Reading a charged, striped surface: an antibody against a DUF2442 domain

How do you grip a surface where acids, bases and greasy side chains sit almost shoulder to shoulder? The target here is a DUF2442 domain-containing protein from Sphingomonadaceae. The face in question is built largely from strands, with acidic D11, E15 and E22 close to basic R13 and R16, and with C10, F14, L28 and F50 offering hydrophobic patches between them. A helix adds A44, L47 and D48. A binder must match each charge with its opposite and still bury enough greasy surface.

Target sequence: MIVPLDHTICDVRFERRSLCVELGDGRLLCAPLEWFPILNAAKAGQLDGFEIAGDGLSISWPDLGETVSSDFLLARRTGSEKML

The binder is an antibody Fv with a heavy chain (HC) and a light chain (LC), each numbered sequentially from its own first residue.

Starting binder, heavy then light chain: VH: DVQLVESGGGLVQPGGSRKLSCSASGFTFSRYRMHWVRQAPEKGLEWVAYIARGSLPIYYADTVKGRFTISRDDPKNTLFLQMTSLRSEDTAMYYCVREPEASGRDGQIFWGQGTTLTVSS VL: DIVMTQATSSVPVTPGESVSISCRSSKSPVFSDGDSQLYWFLQRPGQSPQLLIYRASNRASGVPDRFSGSGSGTAFTLTISRLEAEDVGVYYCMQMTWRSLTFGAGTKLELK

Structures and outcomes alike are computed, not measured: every verdict on binding comes from how a structure prediction model rated the interface. Each candidate is compared with the best design so far, and its replacements carry forward only if it becomes the new best.

Is HC R31Y together with HC E99M a neutral change as far as binding goes? Result: No, it's predicted to be strongly detrimental, so the starting design stays the best. HC R31, in CDR-H1, only grazes the target's G45, D48 and G49. HC E99, in CDR-H3, forms a salt bridge with the target's R13. The model can't place the new complex reliably, so the new contacts are unknown. Methionine has no charge to offer R13, which may be part of the cost, but the two replacements aren't separated.

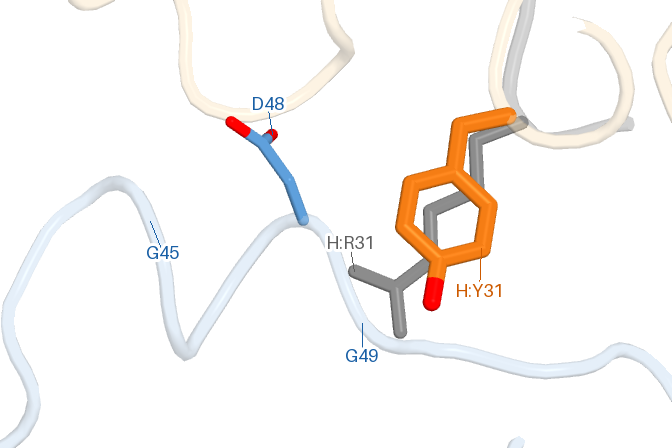
HC R31Y laid onto the earlier design's pose, with the old side chain in gray, the new one in orange and the target's G45, D48 and G49 in blue. Each close-up shows one of several predicted models, with close polar atoms joined by dashes; a bond that most other predictions lack is treated as absent in the text.

Does LC R99N render the binder less effective at binding the target? Result: Yes, much less effective, by prediction, and the best design is unchanged. LC R99, in CDR-L3, packs against the target's E22 and pairs with its negative charge. Asparagine is shorter and neutral, so it can't keep that salt bridge, a likely reason for the drop. Again, the modelled complex is too uncertain to read new contacts from.

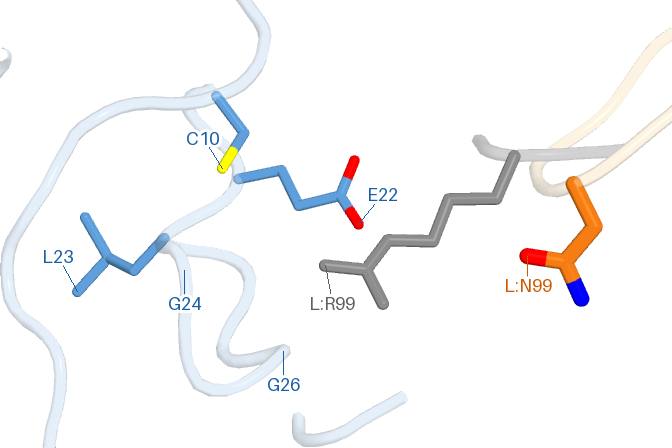
LC R99N, shown with the target's C10, E22, L23, G24 and G26.

Assume HC R31D and HC A102L were introduced. Is binding to the target predicted to drop? Result: Yes, a large drop is predicted, and neither replacement is kept. HC A102, in CDR-H3, pairs backbone to backbone with the target's F14, makes a backbone H-bond to D48, and rests on F14 and F50. HC R31 has only its light touch near D48. Leucine may be too bulky for alanine's place, and aspartate brings a negative charge towards D48. With no dependable pose, the candidate can't say which matters more.

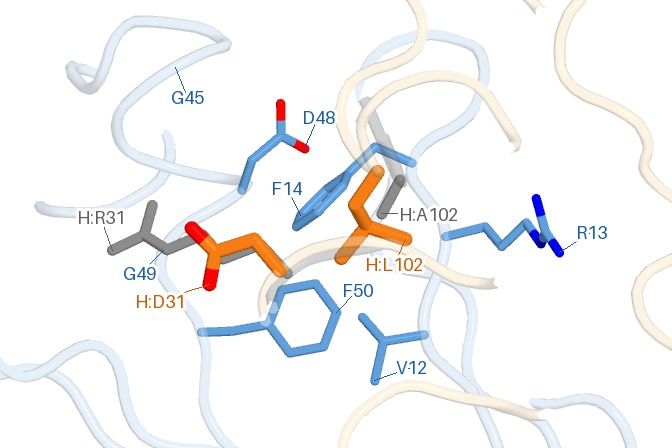
HC A102L and HC R31D laid onto the earlier design's pose, with the target's V12, R13, F14, G45, D48, G49 and F50.

If you can, please tell me: with the HC E101P variant, does the binder become less sticky toward the target? Result: No, it's predicted to become stickier, and this is the new best design. HC E101, in CDR-H3, packs against the target's D48 even though both are negatively charged. Proline touches D48 only lightly, but it removes the repulsion, which probably explains the gain. Some light-chain contacts with E15 and E22 disappear as well, without cancelling the benefit.

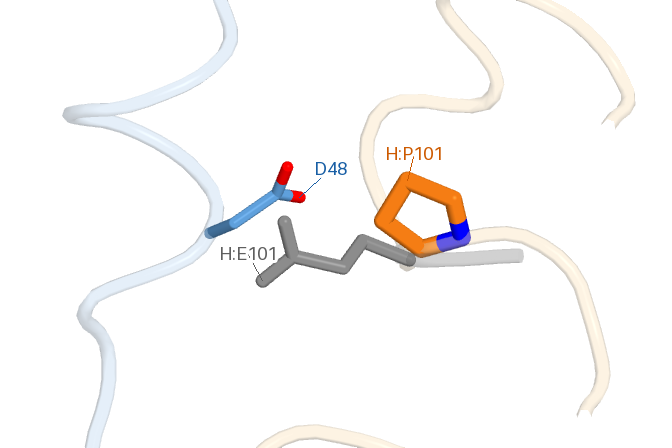
HC E101P beside the target's D48.

Thinking about HC R53T for the binder. Worth it? Result: Probably not; binding is predicted to fall, so HC R53 stays. This CDR-H2 arginine uses its side chain to H-bond to the backbone of the target's D48 and F50, and it packs on F50. Threonine keeps only the H-bond to F50's backbone. Its shorter reach is a plausible reason for the loss. HC R31 picks up a salt bridge with the target's D63 and packs on G49, but that doesn't rescue the candidate.

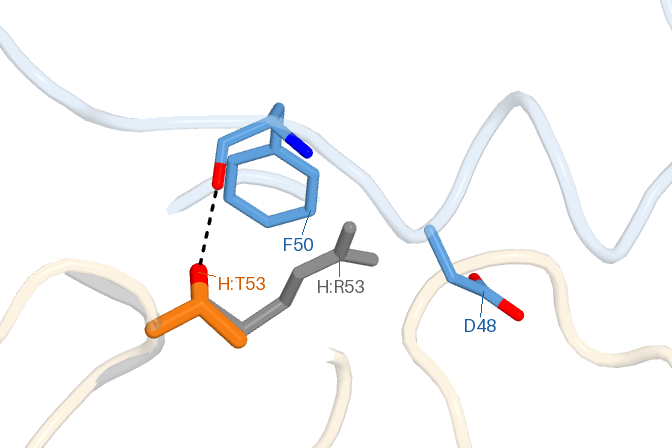
HC R53T with the old binder laid onto the new pose, and the target's D48 and F50.

Quick question: do HC P57R and LC G34F make the binder bind the target better? Result: Yes, binding is predicted to go up, and both replacements carry forward. In CDR-H2, HC P57 only packs on the target's C10. Arginine keeps that contact, adds a salt bridge with E22, and reaches the backbone of L23 and G24 through side-chain H-bonds. In CDR-L1, LC G34 grazes E15 and R16, while phenylalanine packs on both. HC Y50 also gains an H-bond to D11, and LC R99 gives up its salt bridge with E22. A positive charge facing E22 is a sensible reason for improvement, but the pair shares the credit.

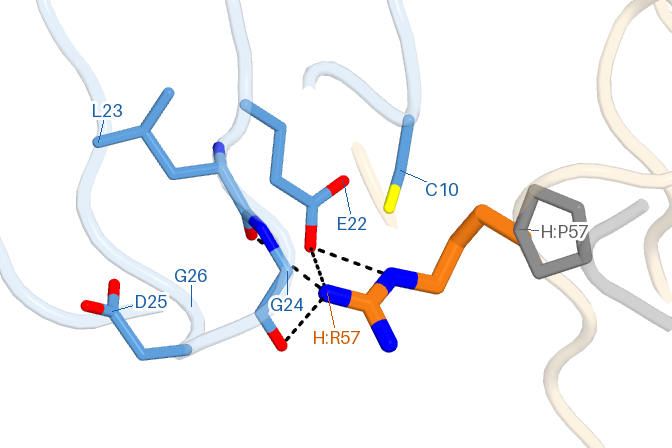
HC P57R, shown with the target's C10, E22, L23, G24, D25 and G26.

Is LC R99S a neutral change as far as binding goes? Result: Yes, predicted neutral, and the best design so far stays put. By now LC R99 no longer pairs with the target's E22; its side chain H-bonds to the backbone of L84 and packs there. Serine makes no steady contact. Since HC R57 now answers E22's charge, the light-chain arginine may simply be less needed than it was in the starting design.

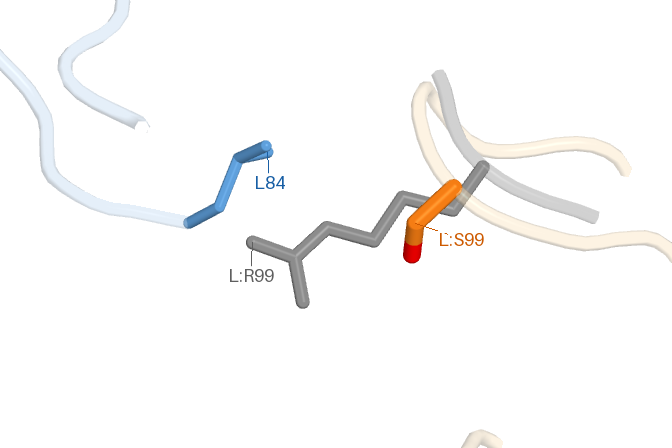
LC R99S near the target's L84.

Do HC L56V and HC E99D render the binder less effective at binding the target? Result: Yes, less effective, by prediction, and both are dropped. HC L56, in CDR-H2, packs on the target's C10 and I52; the smaller valine keeps only C10. HC E99 holds R13 in a salt bridge, while the shorter aspartate merely brushes it. Lost reach at either position could explain the fall, and the candidate doesn't separate them.

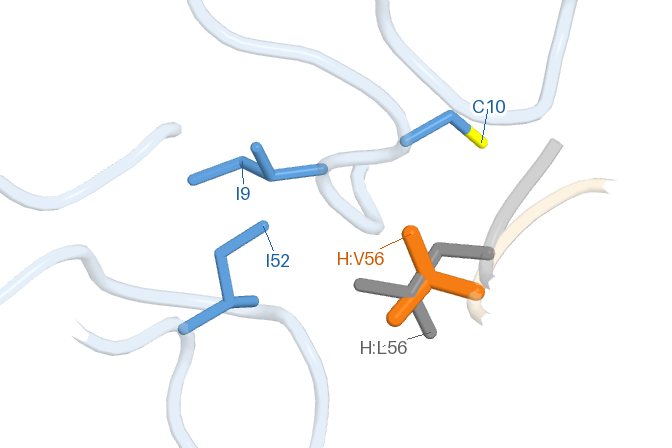
HC L56V, shown with the target's I9, C10 and I52.

Assume HC R53A and HC A102G were introduced. Is binding to the target predicted to drop? Result: Yes, it's predicted to drop a long way, and the best design is unchanged. HC A53 has no steady contact where the arginine held the backbone of the target's D48 and F50. HC G102 keeps its backbone H-bonds to F14 and D48 but loses the packing on F14 and F50. The shared loss of side-chain contact fits the outcome, though neither replacement can be blamed alone.

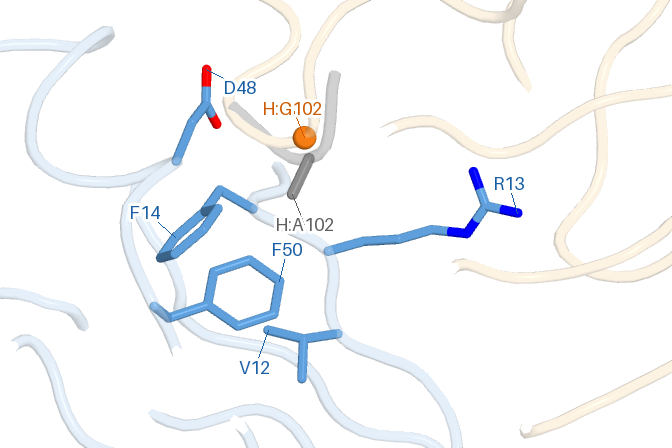
HC A102G, shown with the target's V12, R13, F14, D48 and F50.

If you can, please tell me: with the LC W98D variant, does the binder become less sticky toward the target? Result: Yes, far less sticky, by prediction, and LC W98 stays. This CDR-L3 tryptophan spreads across the target's D11, V12, R13, C20, V21, E22, L28 and L84, and its backbone H-bonds to R13. Aspartate only grazes R13 and L84. A small acid can't replace that broad aromatic surface, and it adds negative charge near D11 and E22.

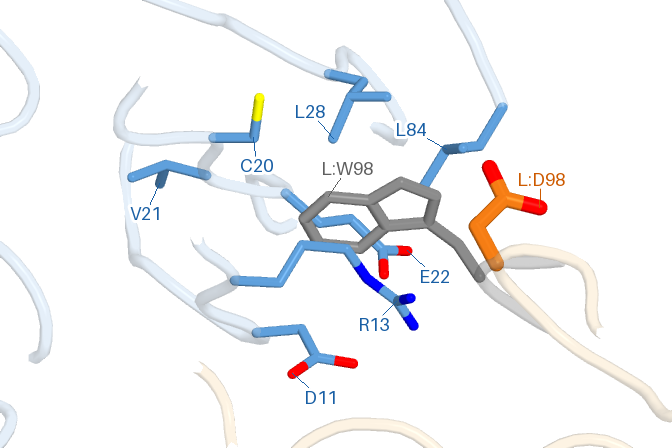
LC W98D, shown with the target's D11, R13, C20, V21, E22, L28 and L84.

Thinking about LC F34D for the binder. Worth it? Result: Not for binding; no real change is expected, and the best design stays as it was. LC F34 packs on the target's E15 and R16. Aspartate gives up that packing but forms salt bridges with R16 and R17. One kind of attraction seems to stand in for the other, which would explain the level result.

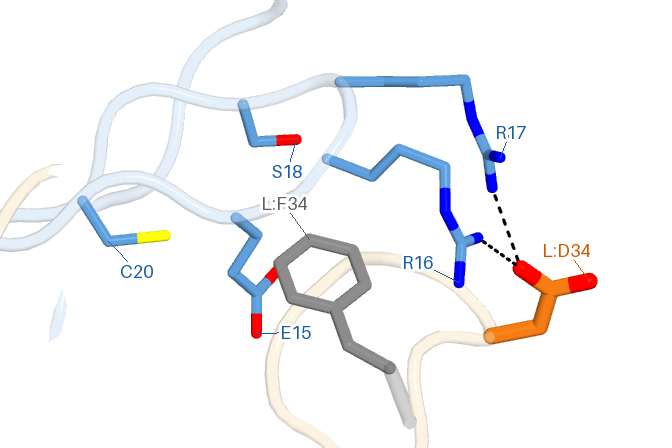
LC F34D, shown with the target's E15, R16, R17, S18 and C20.

Quick question: do HC E99W and HC S103Y make the binder bind the target better? Result: No, it's predicted to bind worse, and neither is kept. HC W99 makes no steady contact, so the salt bridge with the target's R13 is gone. HC S103, also in CDR-H3, packs on A44 and H-bonds to D48. Tyrosine keeps the backbone H-bond to D48 and adds packing on F14 and L47 plus an H-bond to R17. Those extra contacts don't make up the deficit; losing the charge pair at R13 is a likely cause, but not an isolated one.

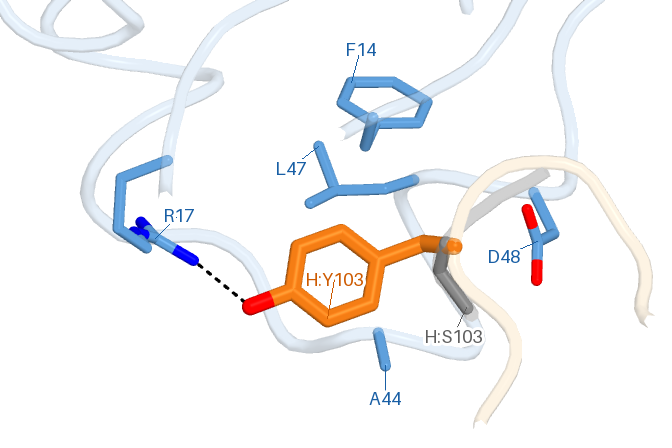
HC S103Y, shown with the target's F14, R17, A44, L47 and D48.

Is HC R53G together with LC F31L a neutral change as far as binding goes? Result: No, it's predicted to be detrimental, and the best design is unchanged. HC G53 has no side chain to reach the target's D48 and F50. LC F31, in CDR-L1, packs on R13, while leucine only brushes L84. HC R31 and HC R33 gain some packing, on G49 and D11. Lost side-chain contact probably matters here, but its source can't be split between the two.

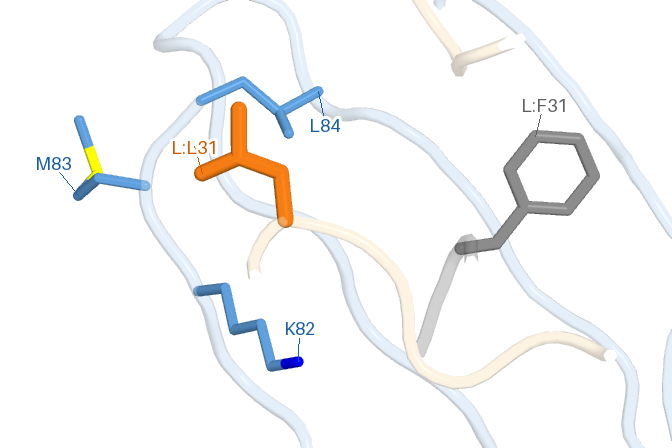
LC F31L with the old binder laid onto the new pose, and the target's K82, M83 and L84.

Do HC R53G and LC F34H render the binder less effective at binding the target? Result: Yes, much less effective, by prediction, so both are left behind. The glycine again leaves the target's D48 and F50 without their HC R53 contacts, and LC H34 has no steady contact where phenylalanine packed on E15 and R16. Packing by HC L56 on I52 and by LC W98 on L84 also goes. Two contact points emptied at once may explain the large fall.

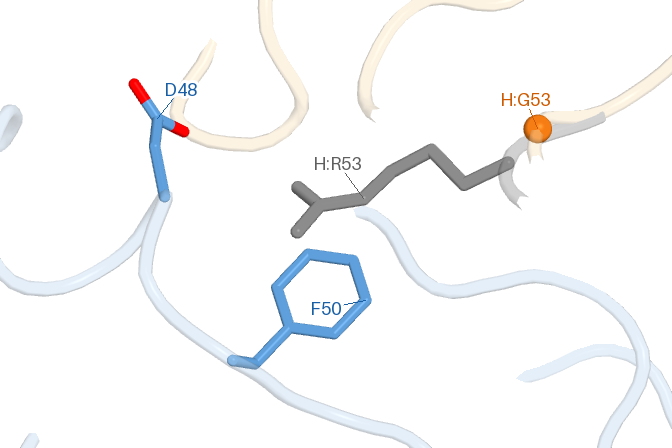
HC R53G, shown with the target's D48 and F50.

Assume HC R53N were introduced. Is binding to the target predicted to drop? Result: No, it's predicted to stay level, so the best design isn't replaced. Asparagine loses the arginine's H-bonds and barely meets the target's F50. Meanwhile, HC Y50 gains an H-bond to R13 and HC Y59 packs on E22, though HC R33 loses its H-bond to the backbone of V12. The contacts don't clearly explain why asparagine is tolerated when threonine, which kept an H-bond, was not.

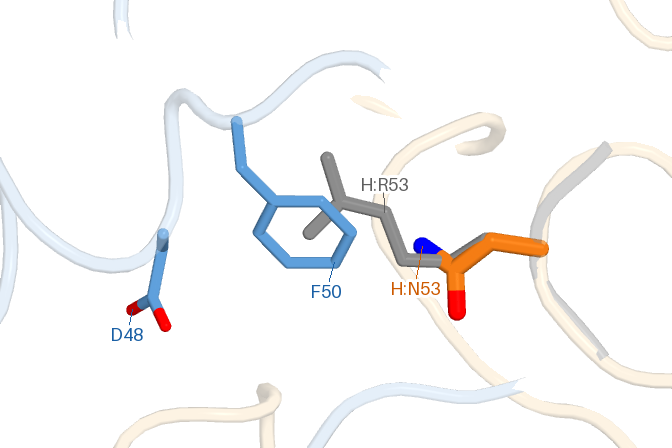
HC R53N, shown with the target's D48 and F50.

If you can, please tell me: with the LC A56V and LC M96K variant, does the binder become less sticky toward the target? Result: No, it's predicted to become stickier, and this pair makes the new best design. LC A56, in CDR-L2, has no steady contact, and neither does the valine. LC M96, in CDR-L3, has none either, while lysine sits near the target's R13, like charge facing like. HC Y50 gains an H-bond to R13 as HC R33 loses one to the backbone of V12. The contacts don't account for the gain, and the two replacements share it.

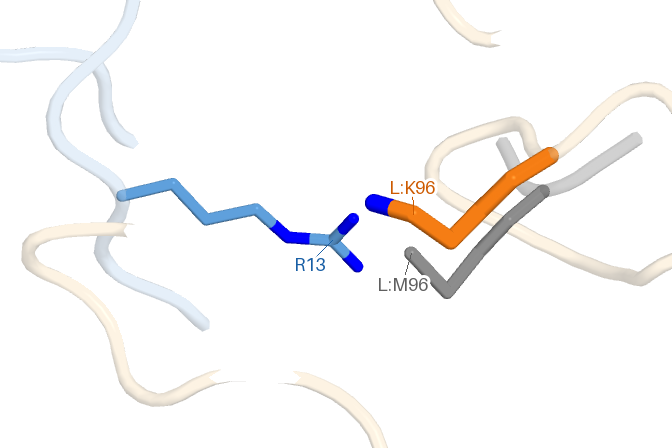
LC M96K near the target's R13.

Thinking about LC D33S for the binder. Worth it? Result: Not for binding; no change is expected, and LC D33 stays. This CDR-L1 aspartate just touches the target's R16. Serine instead H-bonds to E15, and neighbouring LC D35 packs on E15 and H-bonds to the backbone of R16. The original contact was slight, so there was probably little to lose, and the new ones bring no predicted benefit.

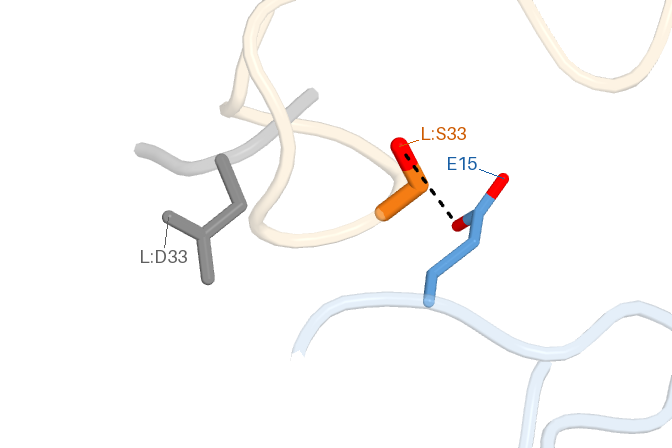
LC D33S with the old binder laid onto the new pose, and the target's E15.

Quick question: does HC Y50G make the binder bind the target better? Result: No, it's predicted to bind far worse, and HC Y50 stays. This CDR-H2 tyrosine H-bonds to both D11 and R13 on the target. Glycine has no side chain and makes no steady contact. HC R33 forms a salt bridge with D11 in response, but that doesn't compensate. Losing a polar, aromatic side chain in the middle of the charged stripe is the likely reason.

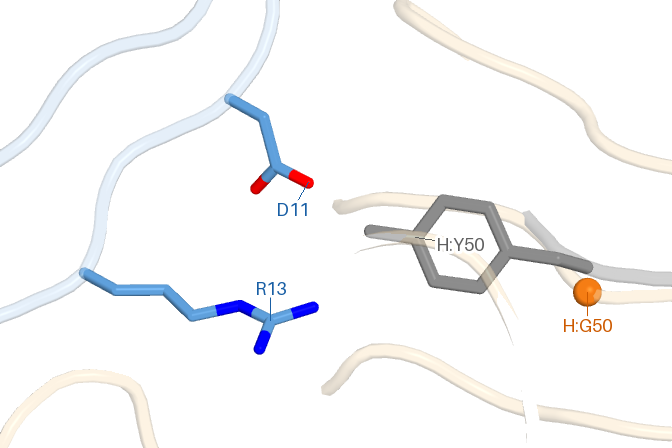
HC Y50G, shown with the target's D11 and R13.

The overall best is therefore the design carrying HC P57R, HC E101P, LC G34F, LC A56V and LC M96K, predicted to bind far better than the starting binder.

Final binder, heavy then light chain: VH: DVQLVESGGGLVQPGGSRKLSCSASGFTFSRYRMHWVRQAPEKGLEWVAYIARGSLRIYYADTVKGRFTISRDDPKNTLFLQMTSLRSEDTAMYYCVREPPASGRDGQIFWGQGTTLTVSS VL: DIVMTQATSSVPVTPGESVSISCRSSKSPVFSDFDSQLYWFLQRPGQSPQLLIYRVSNRASGVPDRFSGSGSGTAFTLTISRLEAEDVGVYYCMQKTWRSLTFGAGTKLELK

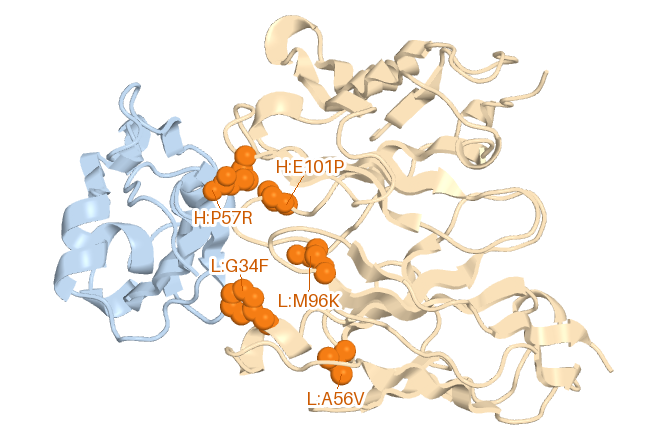
The whole final complex, with the target in pale blue, the binder in pale orange and the side chains that differ from the start as orange spheres.

What does this target want from a binder? The predictions favor a broad aromatic side chain at LC 98, spread over the strands from D11 to L28; an acid there costs a great deal. They also favor keeping tyrosine at HC 50, where it meets D11 and R13, although only glycine was tried in its place.

Charge matching is the next theme. E22 suits a positive partner, and HC R57 fills that role in the final design, though its gain arrived alongside LC G34F. Once it is there, LC R99 looks dispensable. R13 seems to want the full length of glutamate at HC 99: methionine, aspartate and tryptophan all appeared in weaker candidates, but always with a second replacement. Near D48, avoid a negative charge at HC 101; proline is the better choice.

Keep HC 102 small, but perhaps not as small as glycine: leucine and glycine both featured in large predicted losses, each with a partner. At HC 53, arginine is the safe choice and asparagine looks tolerable, while threonine does worse. LC 34 accepts either packing from phenylalanine or a negative charge facing R16 and R17. The benefit of LC A56V with LC M96K remains unexplained, so it's better treated as an observation than a rule.